# Nanobody replacements against a Leuconostoc mesenteroides MepB family protein

Target, a MepB family protein from Leuconostoc mesenteroides: MAKKTPTKQGYFVVLWEKDDRGQNKPFDAYNSPELLVVCVIDNQQKGVFIFPKVLLVQQKILSSQQTQGKMAFRVYPDWVVELNKTAQRTQTWQKNYFVDLSTDQVDEDRFKRLLSKSNC

Starting nanobody, numbered sequentially along the chain: QVQLQESGGGLVQAGGSLRLSCTTSGLTFGIALGSWFRQAPGEEREFVGAIFEVFDRIDYADSVKGRFTISRDNAKNTFYLQMNSLKTEDTAVYYCAAGSLTPSSLNVISLYWGQGTQVTVSS

Predicted starting complex, target first:
């Protein structure tokens, strides 16, 4: 579950895991599917980001041959409001990859489209 | 190490049924997301359906809704694709993909792929 901190809005997402020897290992972008799925559950508010890995490389979140990726980043579901300018710009591009599952009013077409590889 | 193994593919006549299985190993917290994709010759890989454990939710592509059913058996680390009323258009290599939540990233899932199993529907 993504973490909410008292001094910053949005949810903190960790991009590393322990290896067989107990040491931190960044997620391996080269040996996993084309999608990274981020689940957010915050009491009655829940939803999912379905990110193409290409997008996260473009955003310098995942490593590429040219740049080091991050060990963590923040996600901003649509229900997070009153953001500063930088966070608002982040939420704006993330919005296209977010599906709110808090109620029965689900954008089913977006959900299916994000899970599908029908568009570049 | 994570391994996924599909089984249950084969040749079937139109109108028939098949059940595909995806058996997983190495997913520490079980199957948090299990999904099926398919690819016909000369086509892009397309989404078939997914079971999202975290949200108690199952989603299907429109082309298979009502004919295909996904289920999961956590005791066997396996999830299934029950395919009924098969059409020649369903002929494809079917791939499973699955992942679990990690202790460090309690909300992030990277999917691992199986090798694929051929389903051929004859007229």
């Amino acid at each position: 579950m993504a973490k909410k901190t008292p001094t910053k809005q949005g949810y903190f997402v960790v991009l590393w895991e322990k290896d067989d020897r107990g040491q931190n290992k960044p997620f391996d972008a080269y040996n996993s599917p084309e999608l990274l799925v981020v689940c957010v559950i915050d009491n009655q508010q829940k939803g999912v980001f379905i990110f193409p890995k290409v997008l996260l490389v473009q955003q310098k979140i995942l490593s590429s041959q040219q740049t080091q990726g991050k060990m963590a980043f923040r996600v901003y579901p649509d229900w997070v409001v009153e953001l500063n300018k930088t966070a608002q710009r982040t939420q704006t591009w993330q919005k296209n990859y977010f599906v709110d599952l808090s109620t029965d009013q689900v954008d089913e077409d977006r959900f299916k489209r994000l899970l599908s590889k029908s568009n570049c | 190490q994570v391994q996924l193994q599909e089984s249950g593919g084969g040749l079937v006549q139109a109108g028939g049924s098949l059940r595909l299985s995806c058996t997983t190993s190495g997913l520490t917290f079980g199957i948090a997301l299990g999904s099926w994709f398919r690819q016909a010759p000369g086509e892009e890989r397309e989404f078939v359906g997914a079971i999202f454990e975290v949200f108690d939710r199952i989603d299907y592509a429109d082309s298979v809704k009502g004919r295909f059913t996904i289920s999961r058996d956590n005791a066997k680390n396996t999830f299934y694709l029950q395919m009924n009323s098969l059409k020649t258009e369903d002929t494809a290599v079917y791939y499973c993909a699955a992942g679990s939540l990690t202790p460090s990233s309690l909300n992030v899932i990277s999917l691992y792929w199986g090798q694929g199993t051929q389903v051929t529907v004859s007229s």

All structures and binding effects described here were predicted by computation, not measured.

## Step 1: T102I

The replacement T102I altered a CDR3 residue that only grazed target E17 and F27. The variant came out ahead of the starting design in the prediction and became the baseline. I102 rested against target L15 and F27, suggesting that this hydrophobic patch suited a nonpolar side chain better than a hydroxyl. Elsewhere, binder R57 lost its salt bridge to target E108, while binder D59 no longer lay near that like charge.

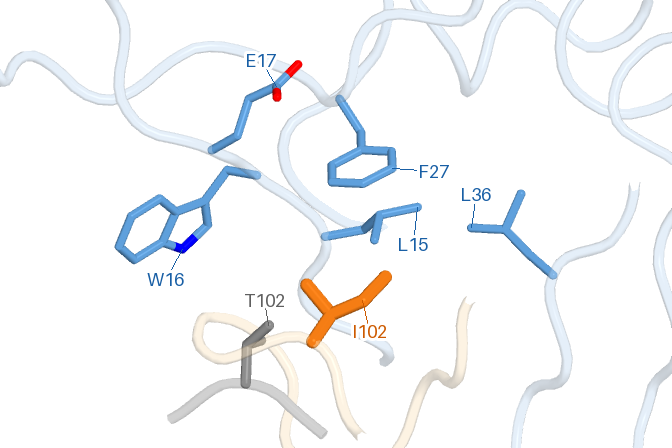
T102I near target L15, E17 and F27, with the old side chain gray, the new one orange and target residues blue. Throughout, dashed lines are the polar contacts of just the one model drawn; the discussion ignores those that don't recur across predictions.

## Step 2: I109P

In CDR3, I109 shared a backbone hydrogen bond with target strand residue V37 and contacted C39. With I109P, predicted affinity was much lower than the baseline's. P109 touched target F27, but the bond to V37 was gone. Proline has no amide hydrogen and restricts the backbone, so it probably disrupted pairing with the target strand.

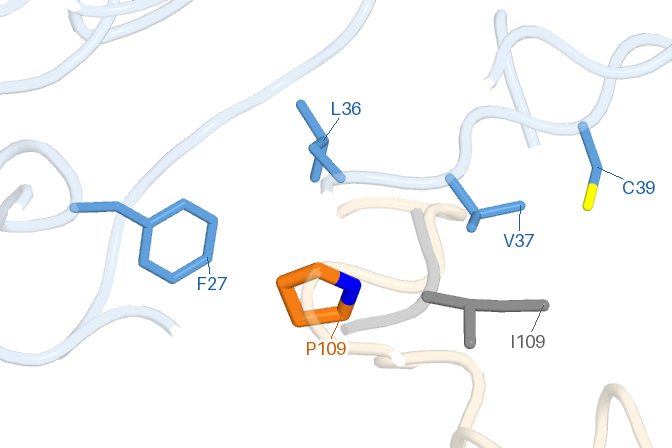
I109P with target F27, L36, V37 and C39.

## Step 3: R57K

R57K changed a CDR2 arginine that lay against target L101 and hydrogen-bonded to the backbone of L101 and T103. It came out behind in the prediction. K57 kept the T103 bond and formed a salt bridge with target D104, but lost contact with L101. The new charge pair apparently did not make up for that loss.

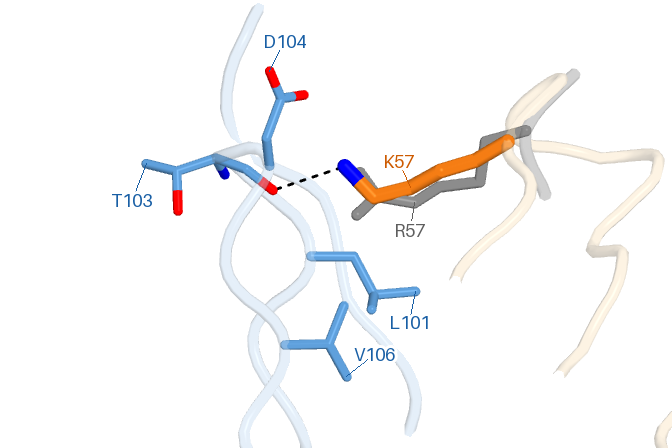
R57K beside target L101, T103 and D104.

## Step 4: F55V and I102F

F55V and I102F were made together. F55, in CDR2, had contacted target C39, I41, K46, V48 and L101, while I102 touched L15 and F27. Predicted affinity was lower than for the baseline. V55 retained L101 and made a backbone hydrogen bond to K46 but gave up the other contacts, whereas F102 kept the same partners. Poorer filling of the hydrophobic site around binder position 55 was the likelier cause, although neither replacement was tested alone.

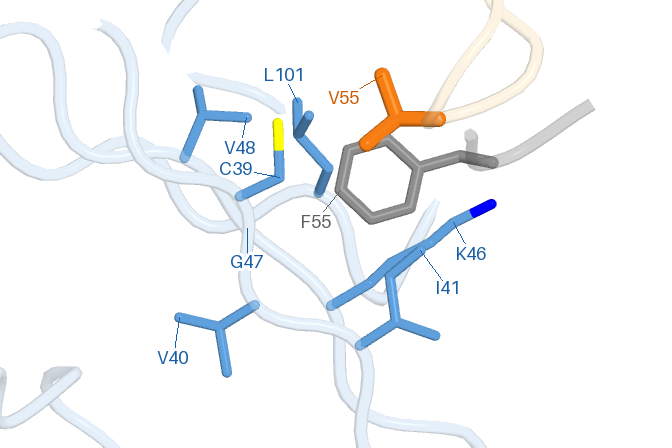
F55V among target C39, I41, K46, V48 and L101.

## Step 5: L106N and S110P

This step paired L106N with S110P in CDR3. L106 had formed a backbone hydrogen bond with target M1, and S110 had touched P33. The pair came out ahead in the prediction and was carried forward as the baseline. N106 had no stable contact in this model, while P110 settled against target F27 and L36. The proline ring may have added nonpolar contact and stiffened the loop, but its effect could not be separated from that of N106.

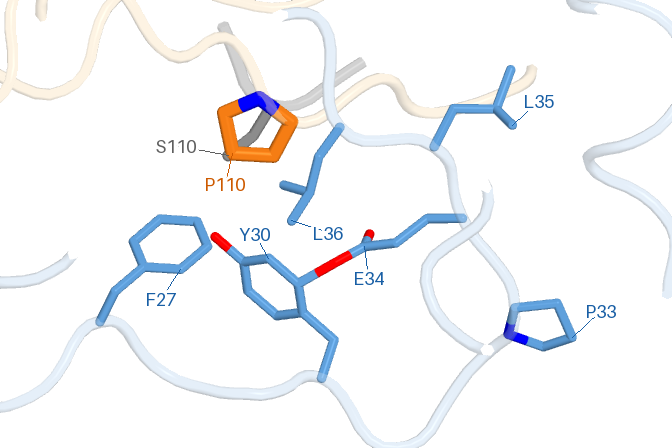
S110P with target F27, P33 and L36.

## Step 6: S105W

S105W replaced a CDR3 serine that sat against target strand residue V14. The variant fell far behind the baseline in the prediction. It could not be placed reliably on the target, so its contacts were unknown. The large indole may not have fitted where the loop approached the strand.

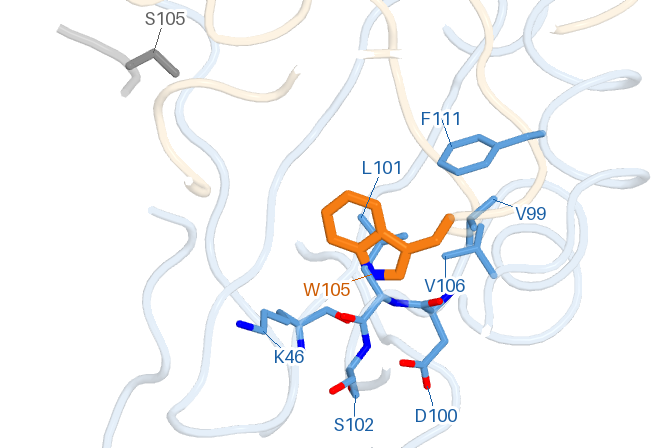
S105W, with the variant laid onto the earlier design's pose and target K46, L101, V106 and F111 among the residues drawn.

## Step 7: S105N

The same serine, next to target V14, was changed by S105N. Predicted affinity was much lower, and again no dependable binding arrangement emerged. Because asparagine is polar and only modestly larger, the position seemed to depend on serine's particular size and hydroxyl geometry.

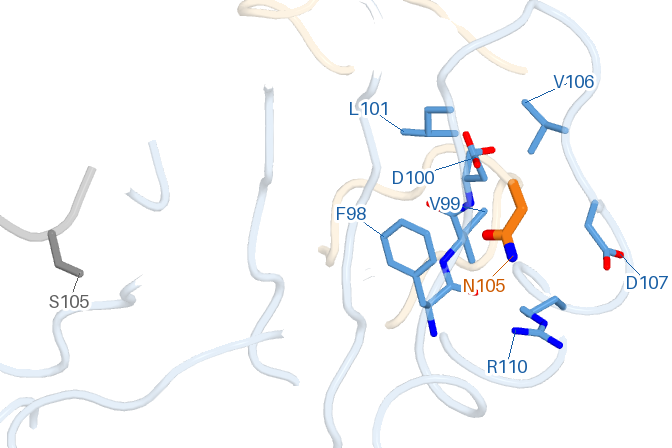
S105N, with the variant laid onto the earlier design's pose and target V99, L101, V106 and R110 among the residues drawn.

## Step 8: S105G and N107V

S105G was combined with N107V in CDR3. In the baseline, S105 touched target V14 and N107 shared a backbone hydrogen bond with C39. The prediction put this pair far behind. G105 hardly reached V14, while V107 kept the C39 bond and added contacts with target M1, A2, V13 and C39. Given the preceding steps, losing serine was a plausible cause, though a cost from the branched valine could not be excluded.

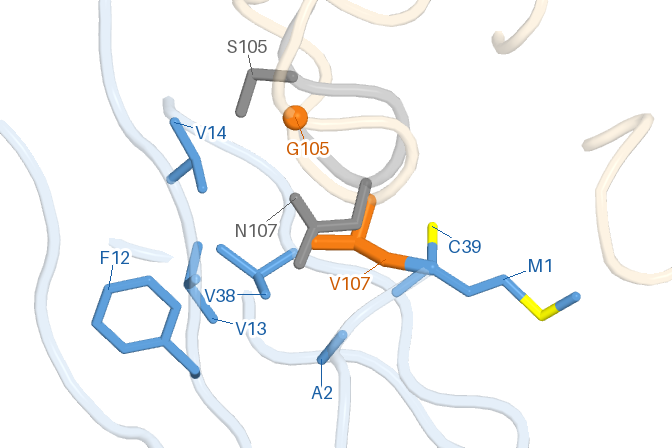
N107V and S105G near target M1, A2, V13, V14 and C39.

## Step 9: D59M and S104F

D59M altered a CDR2 residue that only brushed target F111, and S104F a CDR3 residue hydrogen-bonded to the backbone of target W16. Predicted affinity was essentially unchanged, and the baseline was kept. M59 lay against F111 and F104 against target W16 and K18, but the hydrogen bond disappeared, as did the contact of binder S105 with V14. The added packing may have roughly offset these losses.

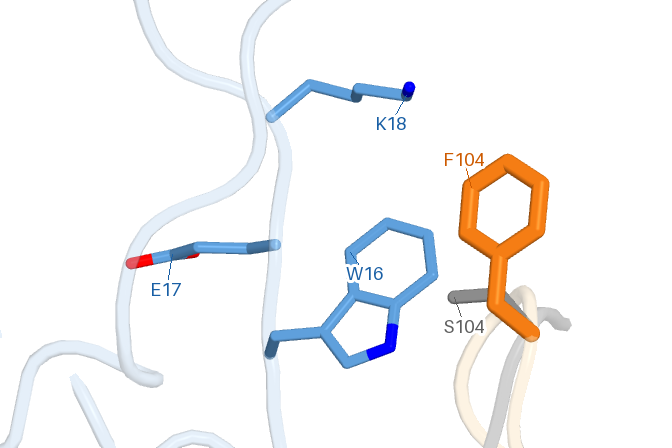
S104F beside target W16, E17 and K18.

## Step 10: F52L and I102F

F52L accompanied I102F. F52, in CDR2, had contacted target V48 and helix residue F111, and I102 had touched F27. The variant came out far behind in the prediction, and its position on the target was uncertain. F102 had been compatible with a defined complex in step 4, which pointed tentatively to the loss of the aromatic ring at binder position 52.

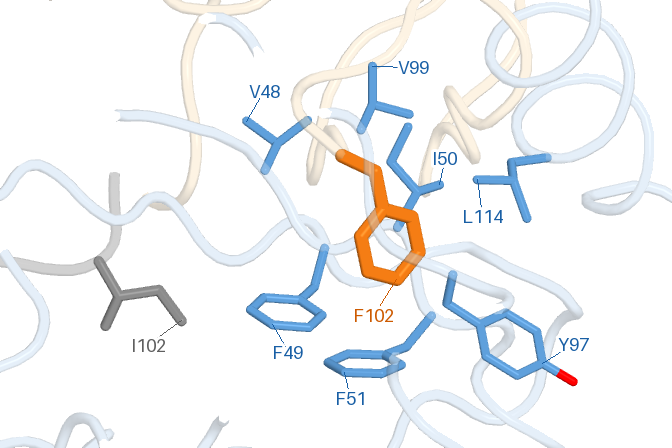
I102F, with the variant laid onto the earlier design's pose and target V48, F49, F51 and Y97 among the residues drawn.

## Step 11: R57K and Y112F

R57K was next paired with Y112F. R57 now rested on target L101, whereas Y112, in CDR3, had no consistent partner. Predicted affinity was much lower than the baseline's, with no trustworthy model of the complex. Lysine had already been unfavorable in step 3, but the contacts did not explain this larger drop or reveal what the tyrosine hydroxyl contributed.

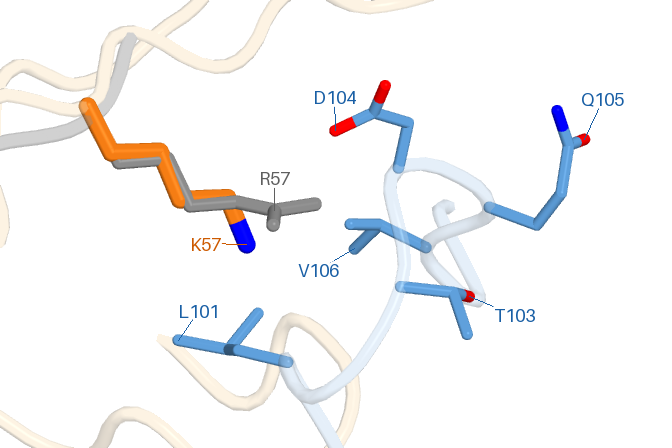
R57K, with the variant laid onto the earlier design's pose near target L101, T103 and D104.

## Step 12: F52Y

F52Y added a hydroxyl to the ring that lay against target V48 and F111. This single replacement put the design far behind in the prediction and left its binding mode unresolved. The hydrophobic site probably had neither room nor a hydrogen-bond partner for the hydroxyl. Together with step 10, this suggested a narrow preference for phenylalanine.

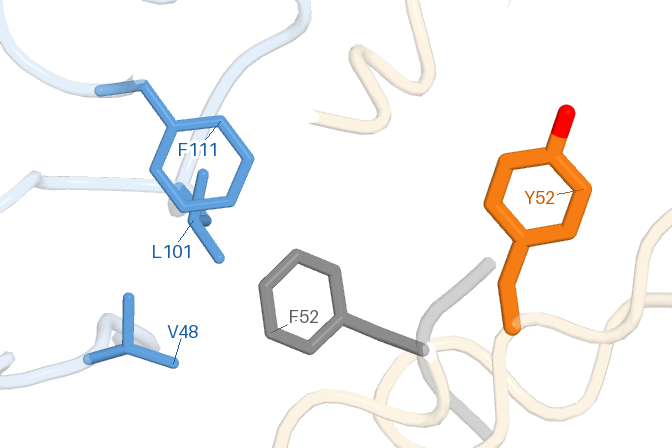
F52Y with target V48, L101 and F111.

## Step 13: R57Q and N107G

R57Q and N107G changed the residues that had, respectively, touched target L101 and shared a backbone hydrogen bond with C39. Predicted affinity was higher, and the variant became the baseline. Q57 hydrogen-bonded to target K46 and the backbone of L101, while G107 preserved the C39 bond. Binder framework residues F37, E44 and F47 gained contacts with target F111, K112 and V106, respectively, although other contacts with the target helix were lost. A neutral amide may have suited the neighborhood of K46, and glycine may have let CDR3 settle closer, but neither was tested alone.

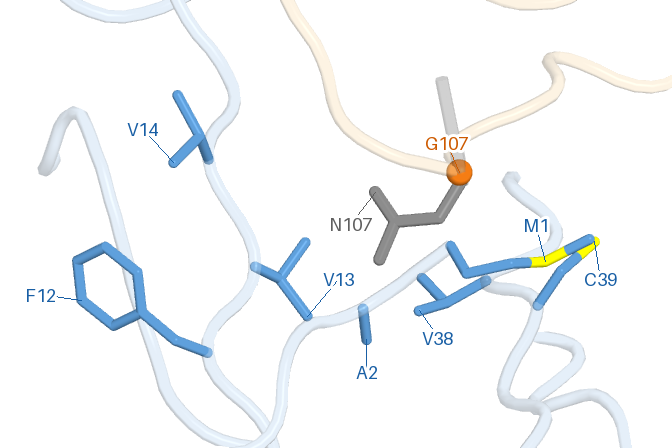
N107G near target M1, A2, V13, V38 and C39.

## Step 14: L33F and N106W

L33F altered a CDR1 residue touching target V37, and N106W a residue that by now hydrogen-bonded to the backbone of target M1, A2, F12 and V14. The pair came out far behind in the prediction. F33 found no lasting contact. W106 lay against target K3, F12 and V14 but kept only the backbone bond to V14. Loss of the asparagine's network probably mattered, and the lost V37 contact may have added to the cost.

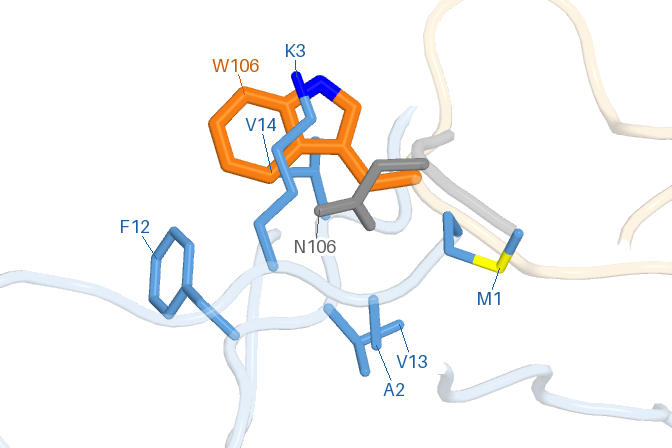
N106W with target M1, A2, K3, F12 and V14.

## Step 15: D59Y and G107A

D59Y was made with G107A. D59 had contacted target V106, and G107 had shared its backbone hydrogen bond with C39. The prediction placed the variant about level with the baseline, which was retained. Y59 touched target L101 and V106 and bonded to the L101 backbone, while binder Q57 lost its own bond there. A107 kept the C39 bond and touched target M1 and A2. The contacts seemed to have been redistributed with little net gain.

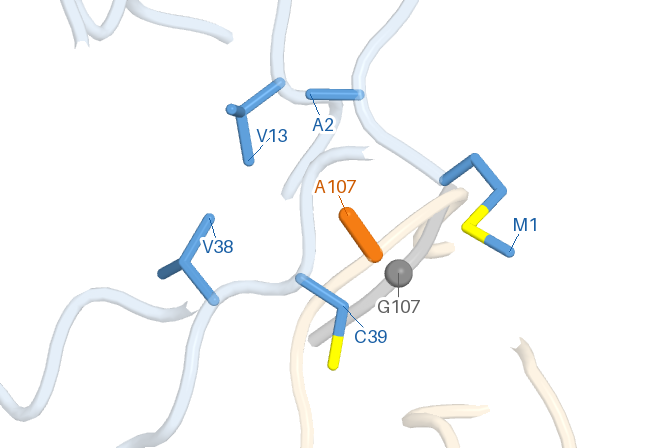
G107A beside target M1, A2 and C39.

## Step 16: S105F and L111I

S105F and L111I both lay in CDR3. S105 now touched target L15, while L111 contacted L35 and V37 and shared a backbone hydrogen bond with L35. Predicted affinity was much lower. I111 preserved the leucine's interactions, whereas F105 contacted target W16 and F27 instead of L15. Earlier results at binder position 105 made the phenylalanine the likelier cause, without proving it.

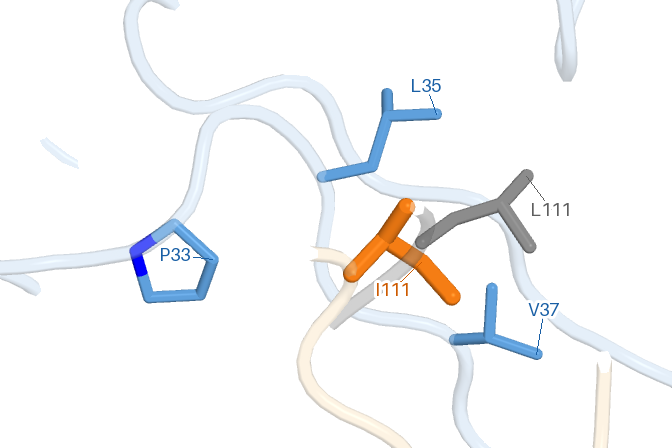
L111I with target P33, L35 and V37.

## Step 17: S104L and S105M

S104L and S105M replaced adjacent serines. S104 had rested against target W16 and bonded to its backbone through both main chain and side chain, and S105 had touched L15. The variant trailed far behind the baseline in the prediction. L104 still touched W16 but without hydrogen bonds, and M105 spread over target V14, L15, W16 and F27. The binder shifted, and its framework lost contacts with target V106 and K112. The bulkier pair probably displaced the loop despite offering more nonpolar surface.

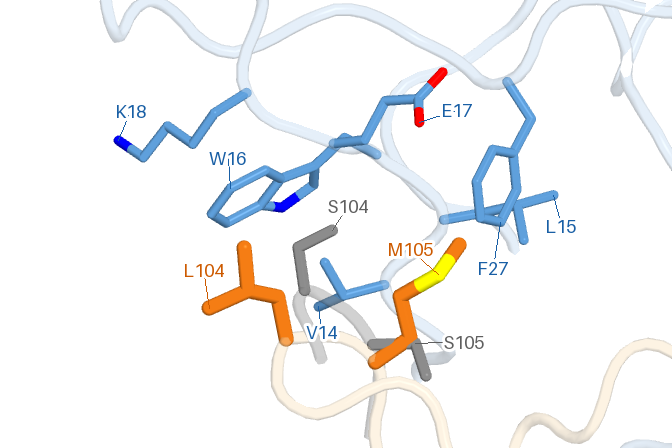
S104L and S105M near target V14, L15, W16 and F27.

## Step 18: S104G

S104G removed the side chain of the serine that touched and hydrogen-bonded to target W16. Predicted affinity was much lower than the baseline's. G104 only grazed target K3, and the binder moved, losing framework contacts with target V106, F111 and K112. Unlike the phenylalanine of step 9, glycine offered no packing on W16 in place of the serine's hydrogen bond, and it may also have loosened the loop.

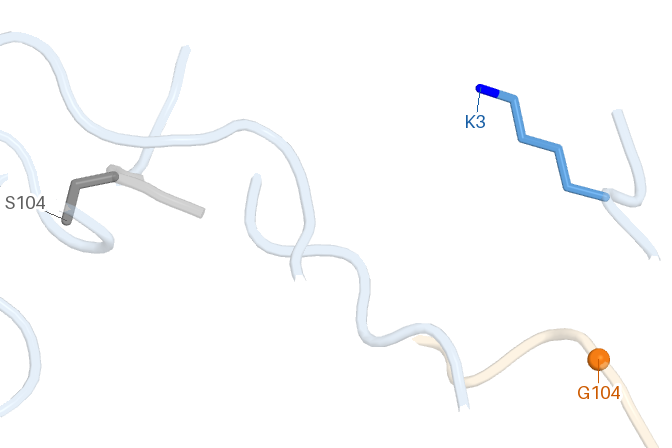
S104G with target K3, the old binder being laid onto the new pose.

## Final design

The best design overall was that of step 13, carrying R57Q, T102I, L106N, N107G and S110P. It came out far ahead of the starting nanobody in the prediction, and its interface was modelled with confidence.

Final sequence: QVQLQESGGGLVQAGGSLRLSCTTSGLTFGIALGSWFRQAPGEEREFVGAIFEVFDQIDYADSVKGRFTISRDNAKNTFYLQMNSLKTEDTAVYYCAAGSLIPSSNGVIPLYWGQGTQVTVSS

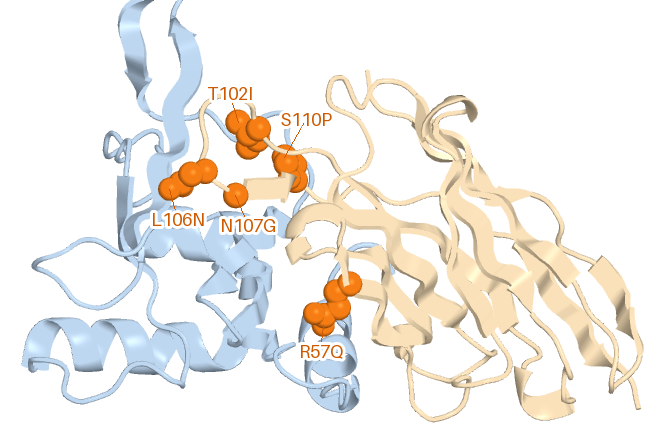
The whole final complex, with the target pale blue, the binder pale orange and side chains that differ from the start shown as orange spheres.

## What the predictions favored at this target

The predictions favored a CDR3 whose backbone paired with the target's strands: binder S104 with W16, N106 with V14, G107 with C39, I109 with V37 and L111 with L35. Small or polar side chains suited binder positions 104 to 107, with serine at 104 and 105, asparagine at 106, and glycine or perhaps alanine at 107. Nonpolar residues flanked this stretch, with binder I102 on target L15 and F27, and binder P110 on target P33 and L36.

In CDR2, the models favored phenylalanine at 52 and 55, covering the hydrophobic target surface around C39, I41, V48 and L101. The best design also placed a neutral glutamine at 57, bonded to target K46 and L101, while its framework residues F37, F47 and W113 covered F111 and L115 on the target helix. Binder position 59 appeared more tolerant, though it was varied only in pairs.

The predictions argued against proline at binder position 109, tyrosine at 52, lysine at 57, glycine at 104 and every tested alternative to S105. Paired replacements gave weaker grounds for avoiding smaller side chains at 52 and 55 and large aromatics at 33 and 106. Added hydrophobic contact was generally not favored when it came at the cost of CDR3's hydrogen bonds to the target backbone.